# Substitutions in a minibinder against an Algoriphagus DUF4377 protein

The target is a DUF4377 domain-containing protein from Algoriphagus: MKSLFILFIALLFFTSCADDPEPDGVLIRVENNSEVDFKDVIVNSGSGDVAFGTIRDGKKSNYMAFESAYRYGFVSLLADEKELRIQPRDYVGETPLEIGFYTYKLGVITSNTGSPNLTLELVIDN

The starting minibinder is: SLMPPEEMERLFAIALQRLRDAGASDEALARLERLFRKLMERYQNDPEKRARFDRWFRRFIRRTLQ

Folding the sequences together gives this model.
């Protein structure tokens, strides 16, 4: 009886202690670091879709507030009428971004087959 | 010294209006307001978090009102 009670209490404490810290919101903007306009830009960094709209070549969007975010995320856009995407596998082992200002710097590279691929670099803004 | 919460509220209201005037969407403003409310709620009772929030808020105001 005492061992089962102690185990039950330990499980309660473990589940409380094992909760991830509540994600803090962050401000993220998108930079188009390519030579083409991006249209219908959508980002989802684990807390839902955020629409950024059109971002012309070489430009940055305004910051958008995210309830939580990671160093990378899902991105979908049109470049020269082609849909480009970044699809994360998951966020296992990743810590959410701290409160702050960030840029998802997007680029376009050409694969060996000539297909465009979207890239993402996280910039921590000052 | 840390900015008093009442001053934060006043500056935030001014910043929201500036962003609205500059063409920020209703969704963008709503997201920002939810974030500010969450930070005001969460970051008051821990001195380290309060200082971090104060630095964040001052950066937000500087970027928005300049």
């Amino acid at each position: 009886m005492k061992s089962l009670f102690i185990l039950f209490i330990a499980l309660l404490f473990f589940t409380s202690c094992a909760d991830d810290p509540e994600p803090d919101g962050v401000l993220i903007r998108v930079e188009n670091n390519s030579e083409v306009d991006f249209k219908d830009v959508i980002v989802n960094s684990g807390s839902g879709d955020v629409a950024f709209g059109t971002i012309r070549d070489g430009k940055k969007s305004n910051y958008m507030a995210f309830e939580s975010a990671y160093r990378y995320g899902f991105v979908s856009l049109l470049a020269d009428e082609k849909e480009l995407r970044i699809q994360p596998r998951d966020y296992v082992g990743e810590t959410p971004l701290e409160i702050g200002f960030y840029t998802y710097k997007l680029g376009v590279i050409t694969s060996n087959t000539g297909s465009p691929n979207l890239t993402l670099e996280l910039v921590i803004d000052n | 010294s840390l900015m008093p919460p009442e001053e934060m509220e006043r500056l935030f209201a001014i910043a929201l209006q500036r962003l609205r005037d500059a063409g920020a969407s209703d969704e963008a403003l709503a997201r920002l307001e939810r974030l500010f409310r969450k930070l005001m709620e969460r970051y008051q009772n821990d001195p380290e978090k309060r200082a971090r929030f104060d630095r964040w808020f001052r950066r937000f105001i500087r970027r928005t009102l300049q």

Each effect comes from comparing predicted complexes, so structures and outcomes alike are computed rather than measured.

## Ala28Ser/Lys38Gln/Arg52Gln

Introducing Ala28Ser/Lys38Gln/Arg52Gln is predicted to lower binding to the target. The contacts change too little to explain why. In binder helix 2, Ser28 rests on target Met64 as alanine does, and Gln38 only grazes target Pro23 and Glu67. In helix 3, Gln52 keeps the arginine's contact with target Ile99. Removing two positive charges near an acidic surface may matter, but no single substitution can be blamed.

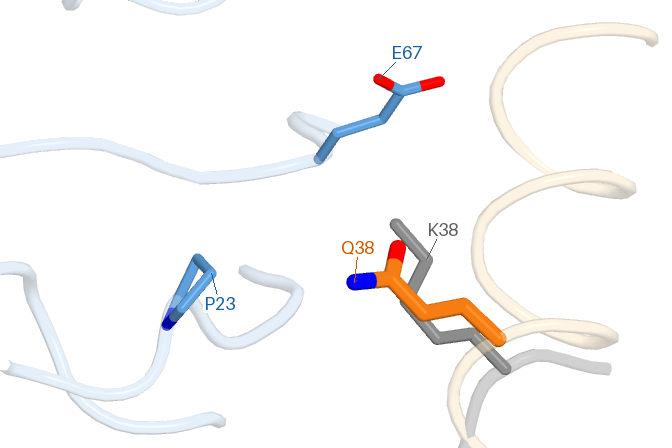
Lys38Gln is shown with the old side chain in gray, the new one in orange, and target Pro23 and Glu67 in blue. Only one of the repeated predictions is pictured each time, with dashes for its possible hydrogen bonds; the text counts only contacts that most of the models share.

## Arg31Lys

Arg31Lys probably makes a worse binder, according to the prediction. From helix 2, Arg31 hydrogen bonds to the backbone of target Asp49 and Ala65, whereas the lysine mutant has no reliable placement on the target. Since the charge is unchanged, the likely loss is arginine's guanidinium group, which is well shaped to donate hydrogen bonds to backbone carbonyls.

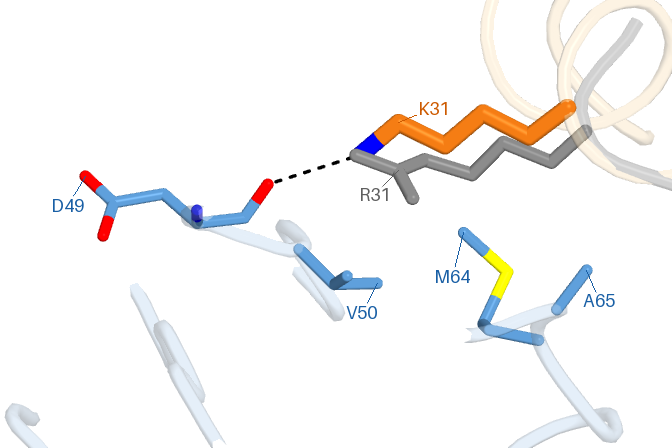
Arg31Lys is shown with target Asp49, Val50, Met64 and Ala65.

## Leu35Met

Once Leu35Met is made, the modelled interaction with the target is greatly strengthened. Leu35, in helix 2, lies against target Gly25, Leu27 and Ala65. Methionine keeps these partners and adds Val26, perhaps because its flexible, unbranched chain follows the surface more closely. Elsewhere, binder Leu39 now meets target Asp24, and binder Trp56 meets target Gly25. This mutant becomes the best design so far, and Met35 is carried forward.

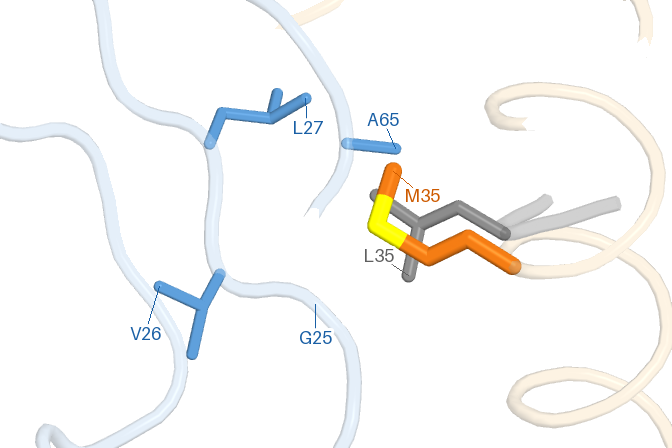
Leu35Met is shown with target Gly25, Val26, Leu27 and Ala65.

## Lys38Tyr

The binder is modified through Lys38Tyr, and its predicted affinity falls sharply. In the best design so far, Lys38 leans on target Asp24 and forms a salt bridge with target Glu67. With tyrosine, the binding arrangement becomes uncertain. A bulky, neutral ring presumably suits these acidic neighbours less well than a flexible, positive side chain.

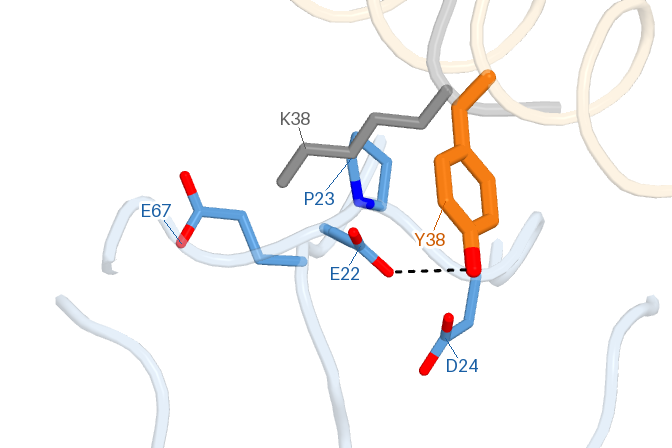
Lys38Tyr is shown with target Glu22, Pro23, Asp24 and Glu67.

## Arg31Gln/Met35Ile/Tyr43Arg

The Arg31Gln/Met35Ile/Tyr43Arg mutant loses much of its computed affinity. It cannot be positioned with confidence, so its contacts are unknown. It gives up the arginine that bonds to the backbone of target Asp49 and Ala65, the methionine that covers target Gly25 to Leu27, and a loop tyrosine that brushes target Asp24 and Ile99. Any of these changes could contribute.

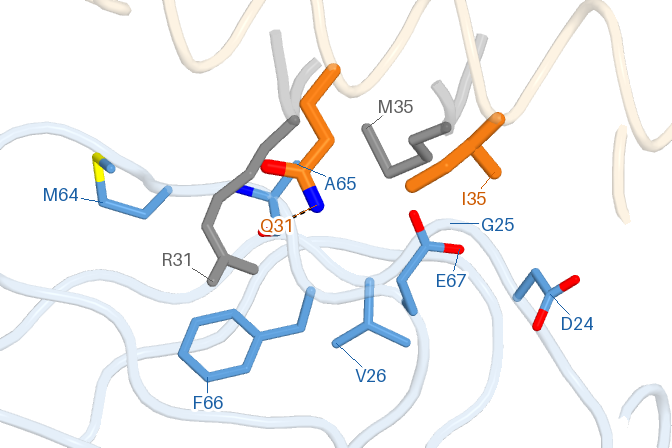
Met35Ile and Arg31Gln are shown with target Asp24, Gly25, Val26 and Met64 to Glu67.

## Arg59His

Introducing Arg59His is expected to lower binding substantially. The contacts do not account for this: like arginine, the histidine in helix 3 lies against target Phe101 and Asn126, and it even adds a hydrogen bond to the Asn126 backbone. One possibility is that this position prefers a long, positive side chain to a shorter, mostly neutral one.

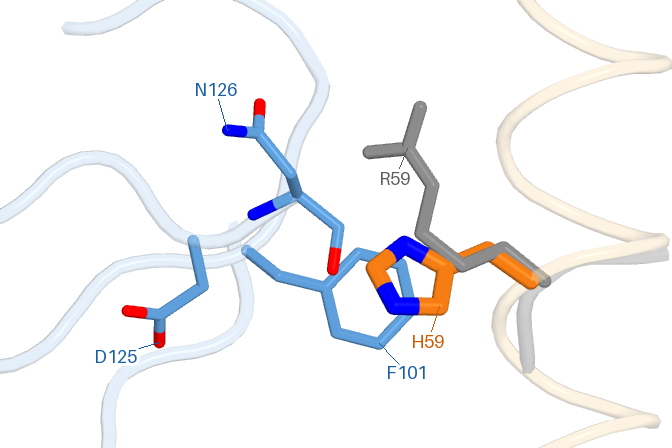
Arg59His is shown with target Phe101, Asp125 and Asn126.

## Leu32Ala/Arg52Glu/Arg63Pro

The prediction marks Leu32Ala/Arg52Glu/Arg63Pro as probably a far worse binder. Binder Leu32 and Arg52 only skim the target, but Arg63 contacts target Phe101 and hydrogen bonds to target Tyr63 and the Asn126 backbone. The mutant yields no dependable complex. Proline cannot donate those bonds and may distort helix 3, although the smaller residue at 32 and the reversed charge at 52 could also hurt.

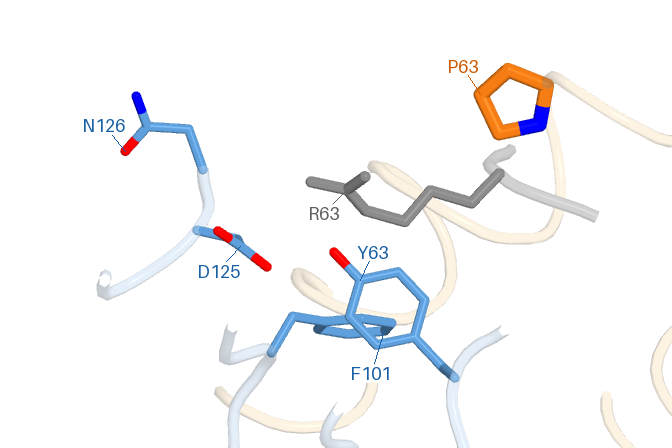
Arg63Pro is laid onto the earlier design's pose, with target Tyr63, Phe101, Asp125 and Asn126.

## Arg63Leu

Once Arg63Leu is made, the predicted interaction is undermined. Leucine still touches target Tyr63 and Phe101, and it removes a positive charge close to target Arg29. However, the hydrogen bonds to target Tyr63 and Asn126 disappear, as does the one from binder Arg31 to target Ala65. A modest aliphatic side chain apparently offers too little in exchange.

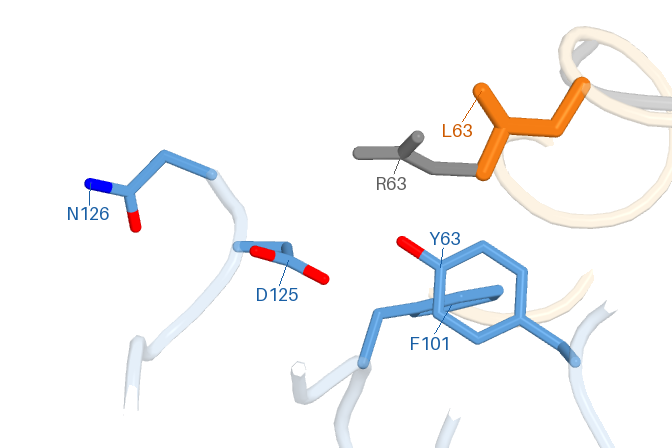
Arg63Leu is shown with target Tyr63, Phe101, Asp125 and Asn126.

## Met35Ile

With Met35Ile as the only modification, the binder's computed affinity falls steeply. Methionine spans target Gly25, Val26, Leu27 and Ala65, while the isoleucine mutant finds no convincing fit. Both residues are hydrophobic, so shape is the likely cause: isoleucine is shorter and branches next to the backbone. This substitution alone could account for a large loss in the earlier triple mutant that contains it.

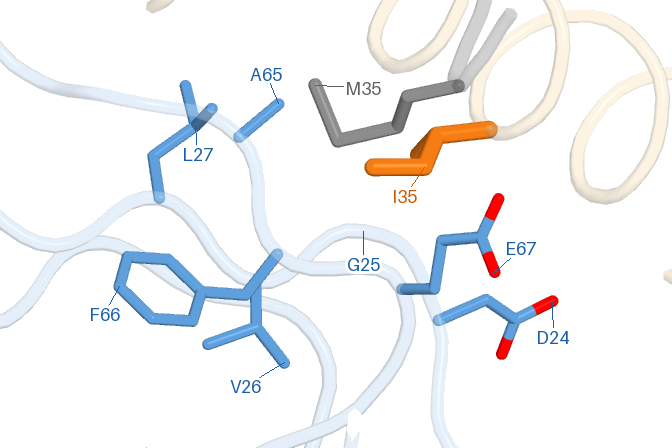
Met35Ile is shown with target Asp24 to Leu27 and Ala65 to Glu67.

## Ala28Arg/Met35Tyr/Lys38Glu

The Ala28Arg/Met35Tyr/Lys38Glu mutant is predicted to lose a great deal of affinity. Its placement is unreliable, so only the old contacts offer clues. Arginine may crowd target Met64, tyrosine may be too bulky for the methionine's site, and glutamate puts a negative charge where lysine pairs with target Glu67. These effects cannot be separated here.

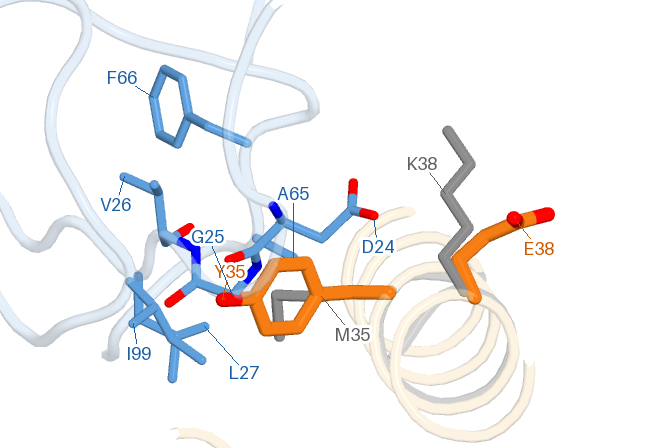
Met35Tyr and Lys38Glu are laid onto the earlier design's pose, with target Asp24 to Leu27, Ala65, Phe66 and Ile99.

## Tyr43Phe

Introducing Tyr43Phe is predicted to lower binding severely. Only a hydroxyl is removed from this binder loop residue, yet the complex is no longer well defined. Tyr43 makes just glancing contact with target Asp24 and Ile99 in the best design so far, which does not explain so large a loss. Its hydrogen bond to Asp24 in the starting design hints at a polar role.

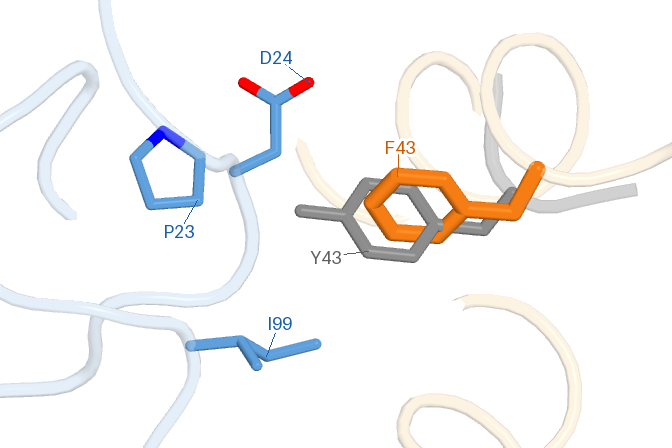
Tyr43Phe is laid onto the earlier design's pose, with target Pro23, Asp24 and Ile99.

## Leu39Met

Leu39Met is computed to be probably a better binder. Leu39, in helix 2, sits against target Asp24 and Gly25, and methionine holds both while also reaching target Ile99. Binder Met35 gains contact with Asp24, and binder Tyr43 settles against Ile99. The longer, flexible chain seems able to bridge two target loops. The best design so far now carries Met35 and Met39.

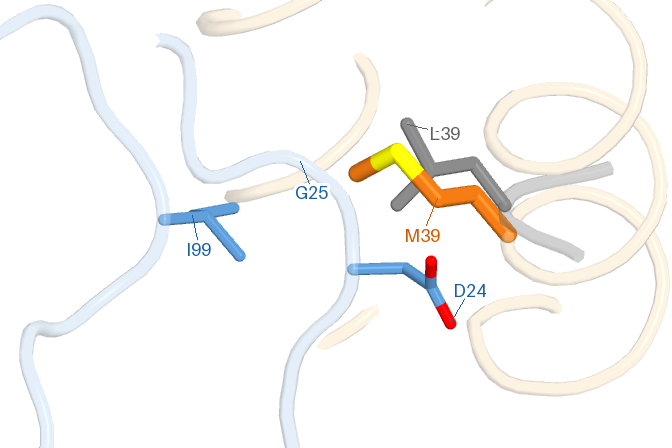
Leu39Met is shown with target Asp24, Gly25 and Ile99.

## Glu27Leu/Leu32Lys/Met39Phe

Once Glu27Leu/Leu32Lys/Met39Phe is made, the modelled interaction is badly undermined. All three positions lie in helix 2, and no trustworthy pose emerges. Glu27 only grazes target Ala51, and Leu32 lightly touches target Leu27 and Ala65. Lysine may bring a charge too near that nonpolar patch, or a rigid phenylalanine may fit poorly between target Gly25 and Ile99, but neither is tested alone.

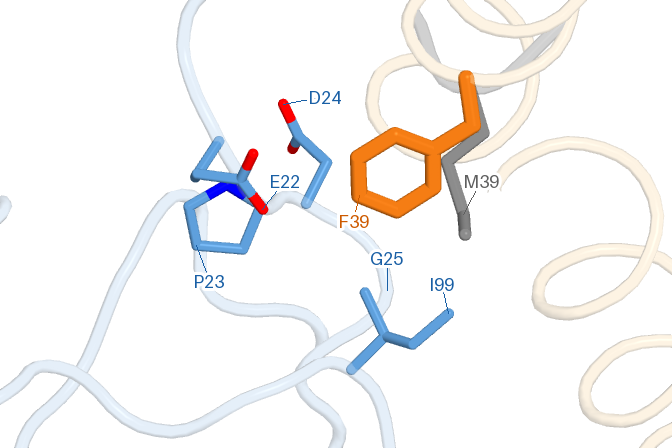
Met39Phe is laid onto the earlier design's pose, with target Glu22 to Gly25 and Ile99.

## Ala22Glu/Ala24Met/Arg63Trp

The binder is modified through Ala22Glu/Ala24Met/Arg63Trp, and its predicted affinity rises. Position 22, in helix 1, has no consistent target contact before or after. Met24, in a loop, reaches target Asn62, which alanine does not. Trp63 lies against target Asn62 and Tyr63, giving up the arginine's hydrogen bonds but also removing its charge near target Arg29. A broad ring may repay that trade better than leucine, though the credit cannot be assigned to one substitution.

Elsewhere, binder Leu32 gains contact with target Ala65, and binder Arg59 hydrogen bonds to target Tyr63. Binder Arg31 lets go of target Val50 and Ala65, and binder Met35 of target Asp24. All three substitutions join the best design so far.

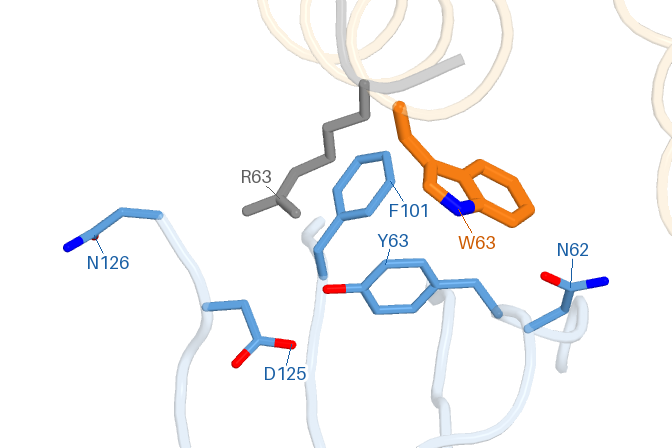
Arg63Trp is shown with target Asn62, Tyr63, Phe101, Asp125 and Asn126.

## Met35Phe/Arg52Phe/Arg59Ala

The Met35Phe/Arg52Phe/Arg59Ala mutant suffers a large loss of predicted affinity. A stiff ring replaces the methionine over target Gly25 to Leu27, position 52 can no longer form its salt bridge with target Glu98, and alanine lacks the side chain with which Arg59 engages target Tyr63, Phe101 and Asn126. Each is a plausible cause, and the mutant's own contacts are too uncertain to read.

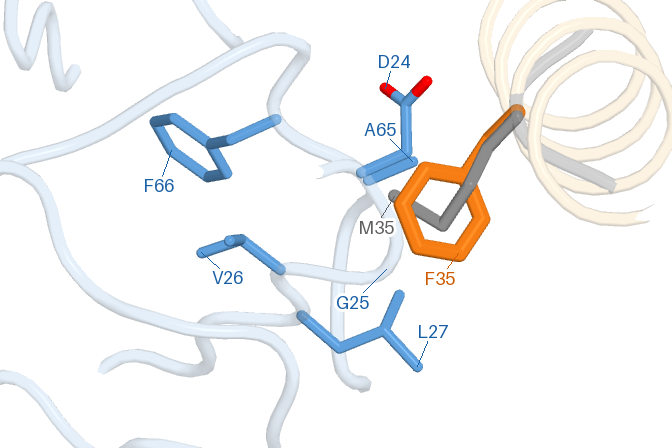
Met35Phe is laid onto the earlier design's pose, with target Asp24 to Leu27, Ala65 and Phe66.

## Lys38Arg

Introducing Lys38Arg is expected to leave binding about the same. Arginine keeps the lysine's contact with target Asp24 and its salt bridge with target Glu67, and adds a salt bridge with Asp24. That addition brings no clear benefit, suggesting that either long, positive side chain serves here. The best design so far retains Lys38.

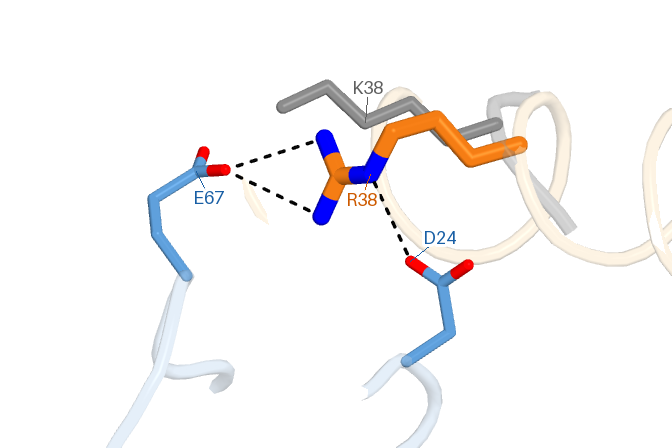
Lys38Arg is shown with target Asp24 and Glu67.

## Met39Leu/Arg59Lys/Trp63Tyr

By prediction, Met39Leu/Arg59Lys/Trp63Tyr is probably a neutral change. Leu39 keeps target Asp24 but loses Gly25 and Ile99. Lys59 stays against target Phe101 and Asn126 without the arginine's hydrogen bonds. The binder's new Tyr63 leaves target Asn62, touches target Tyr63 and Phe101, and bonds to the Asn126 backbone.

Binder Leu19, Glu22 and Phe60 gain contacts, while binder Met24, Ala28 and Arg31 lose theirs. Gains and losses may cancel, and the substitutions are not carried forward.

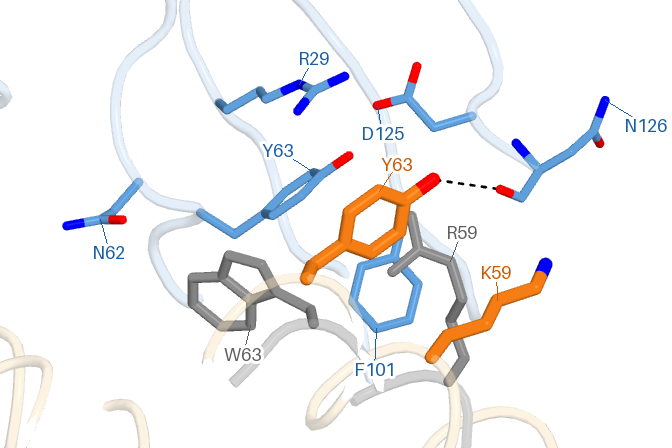
Arg59Lys and Trp63Tyr are shown with target Arg29, Asn62, Tyr63, Phe101, Asp125 and Asn126.

## The best design overall

The best design carries Ala22Glu/Ala24Met/Leu35Met/Leu39Met/Arg63Trp. It is predicted to bind far better than the start, and its interface is modelled with confidence.

Its sequence is: SLMPPEEMERLFAIALQRLRDEGMSDEALARLERMFRKMMERYQNDPEKRARFDRWFRRFIRWTLQ

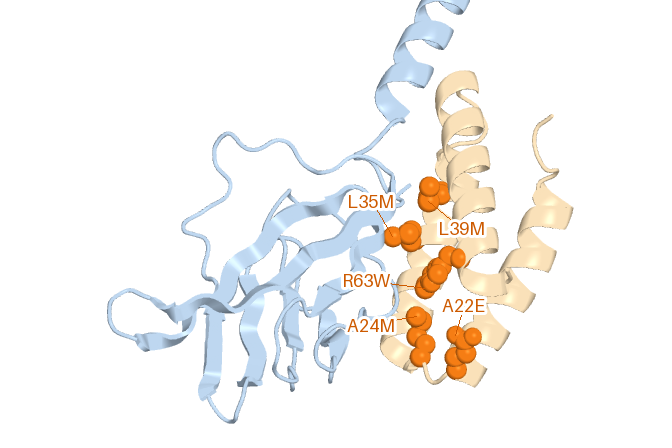
The final complex shows the target in pale blue and the binder in pale orange, with side chains that differ from the start as orange spheres.

## What this target wants from a binder

The predictions favor flexible, unbranched hydrophobic side chains on helix 2. The clearest case is Met35, over target Gly25, Val26, Leu27 and Ala65. Met39 adds a smaller gain beside target Asp24, Gly25 and Ile99. From helix 3, Trp56 covers target Gly25, Leu27, Ile99 and Phe101, although no mutant tests it.

Around this core, the predictions favor arginine at binder position 31 for bonding to the target backbone, lysine or arginine at 38 beside target Asp24 and Glu67, and tyrosine at 43. Position 59 appears to need a long, positive side chain near target Phe101 and Asn126. Binder Arg52, Met24 and an aromatic residue at 63 are supported only by combined substitutions.

The predictions argue against isoleucine at binder position 35, and probably against rings there too. They also disfavor losing the positive charge at 38, histidine at 59 and leucine at 63. Even mild-looking substitutions such as Arg31Lys and Tyr43Phe are predicted to cost affinity.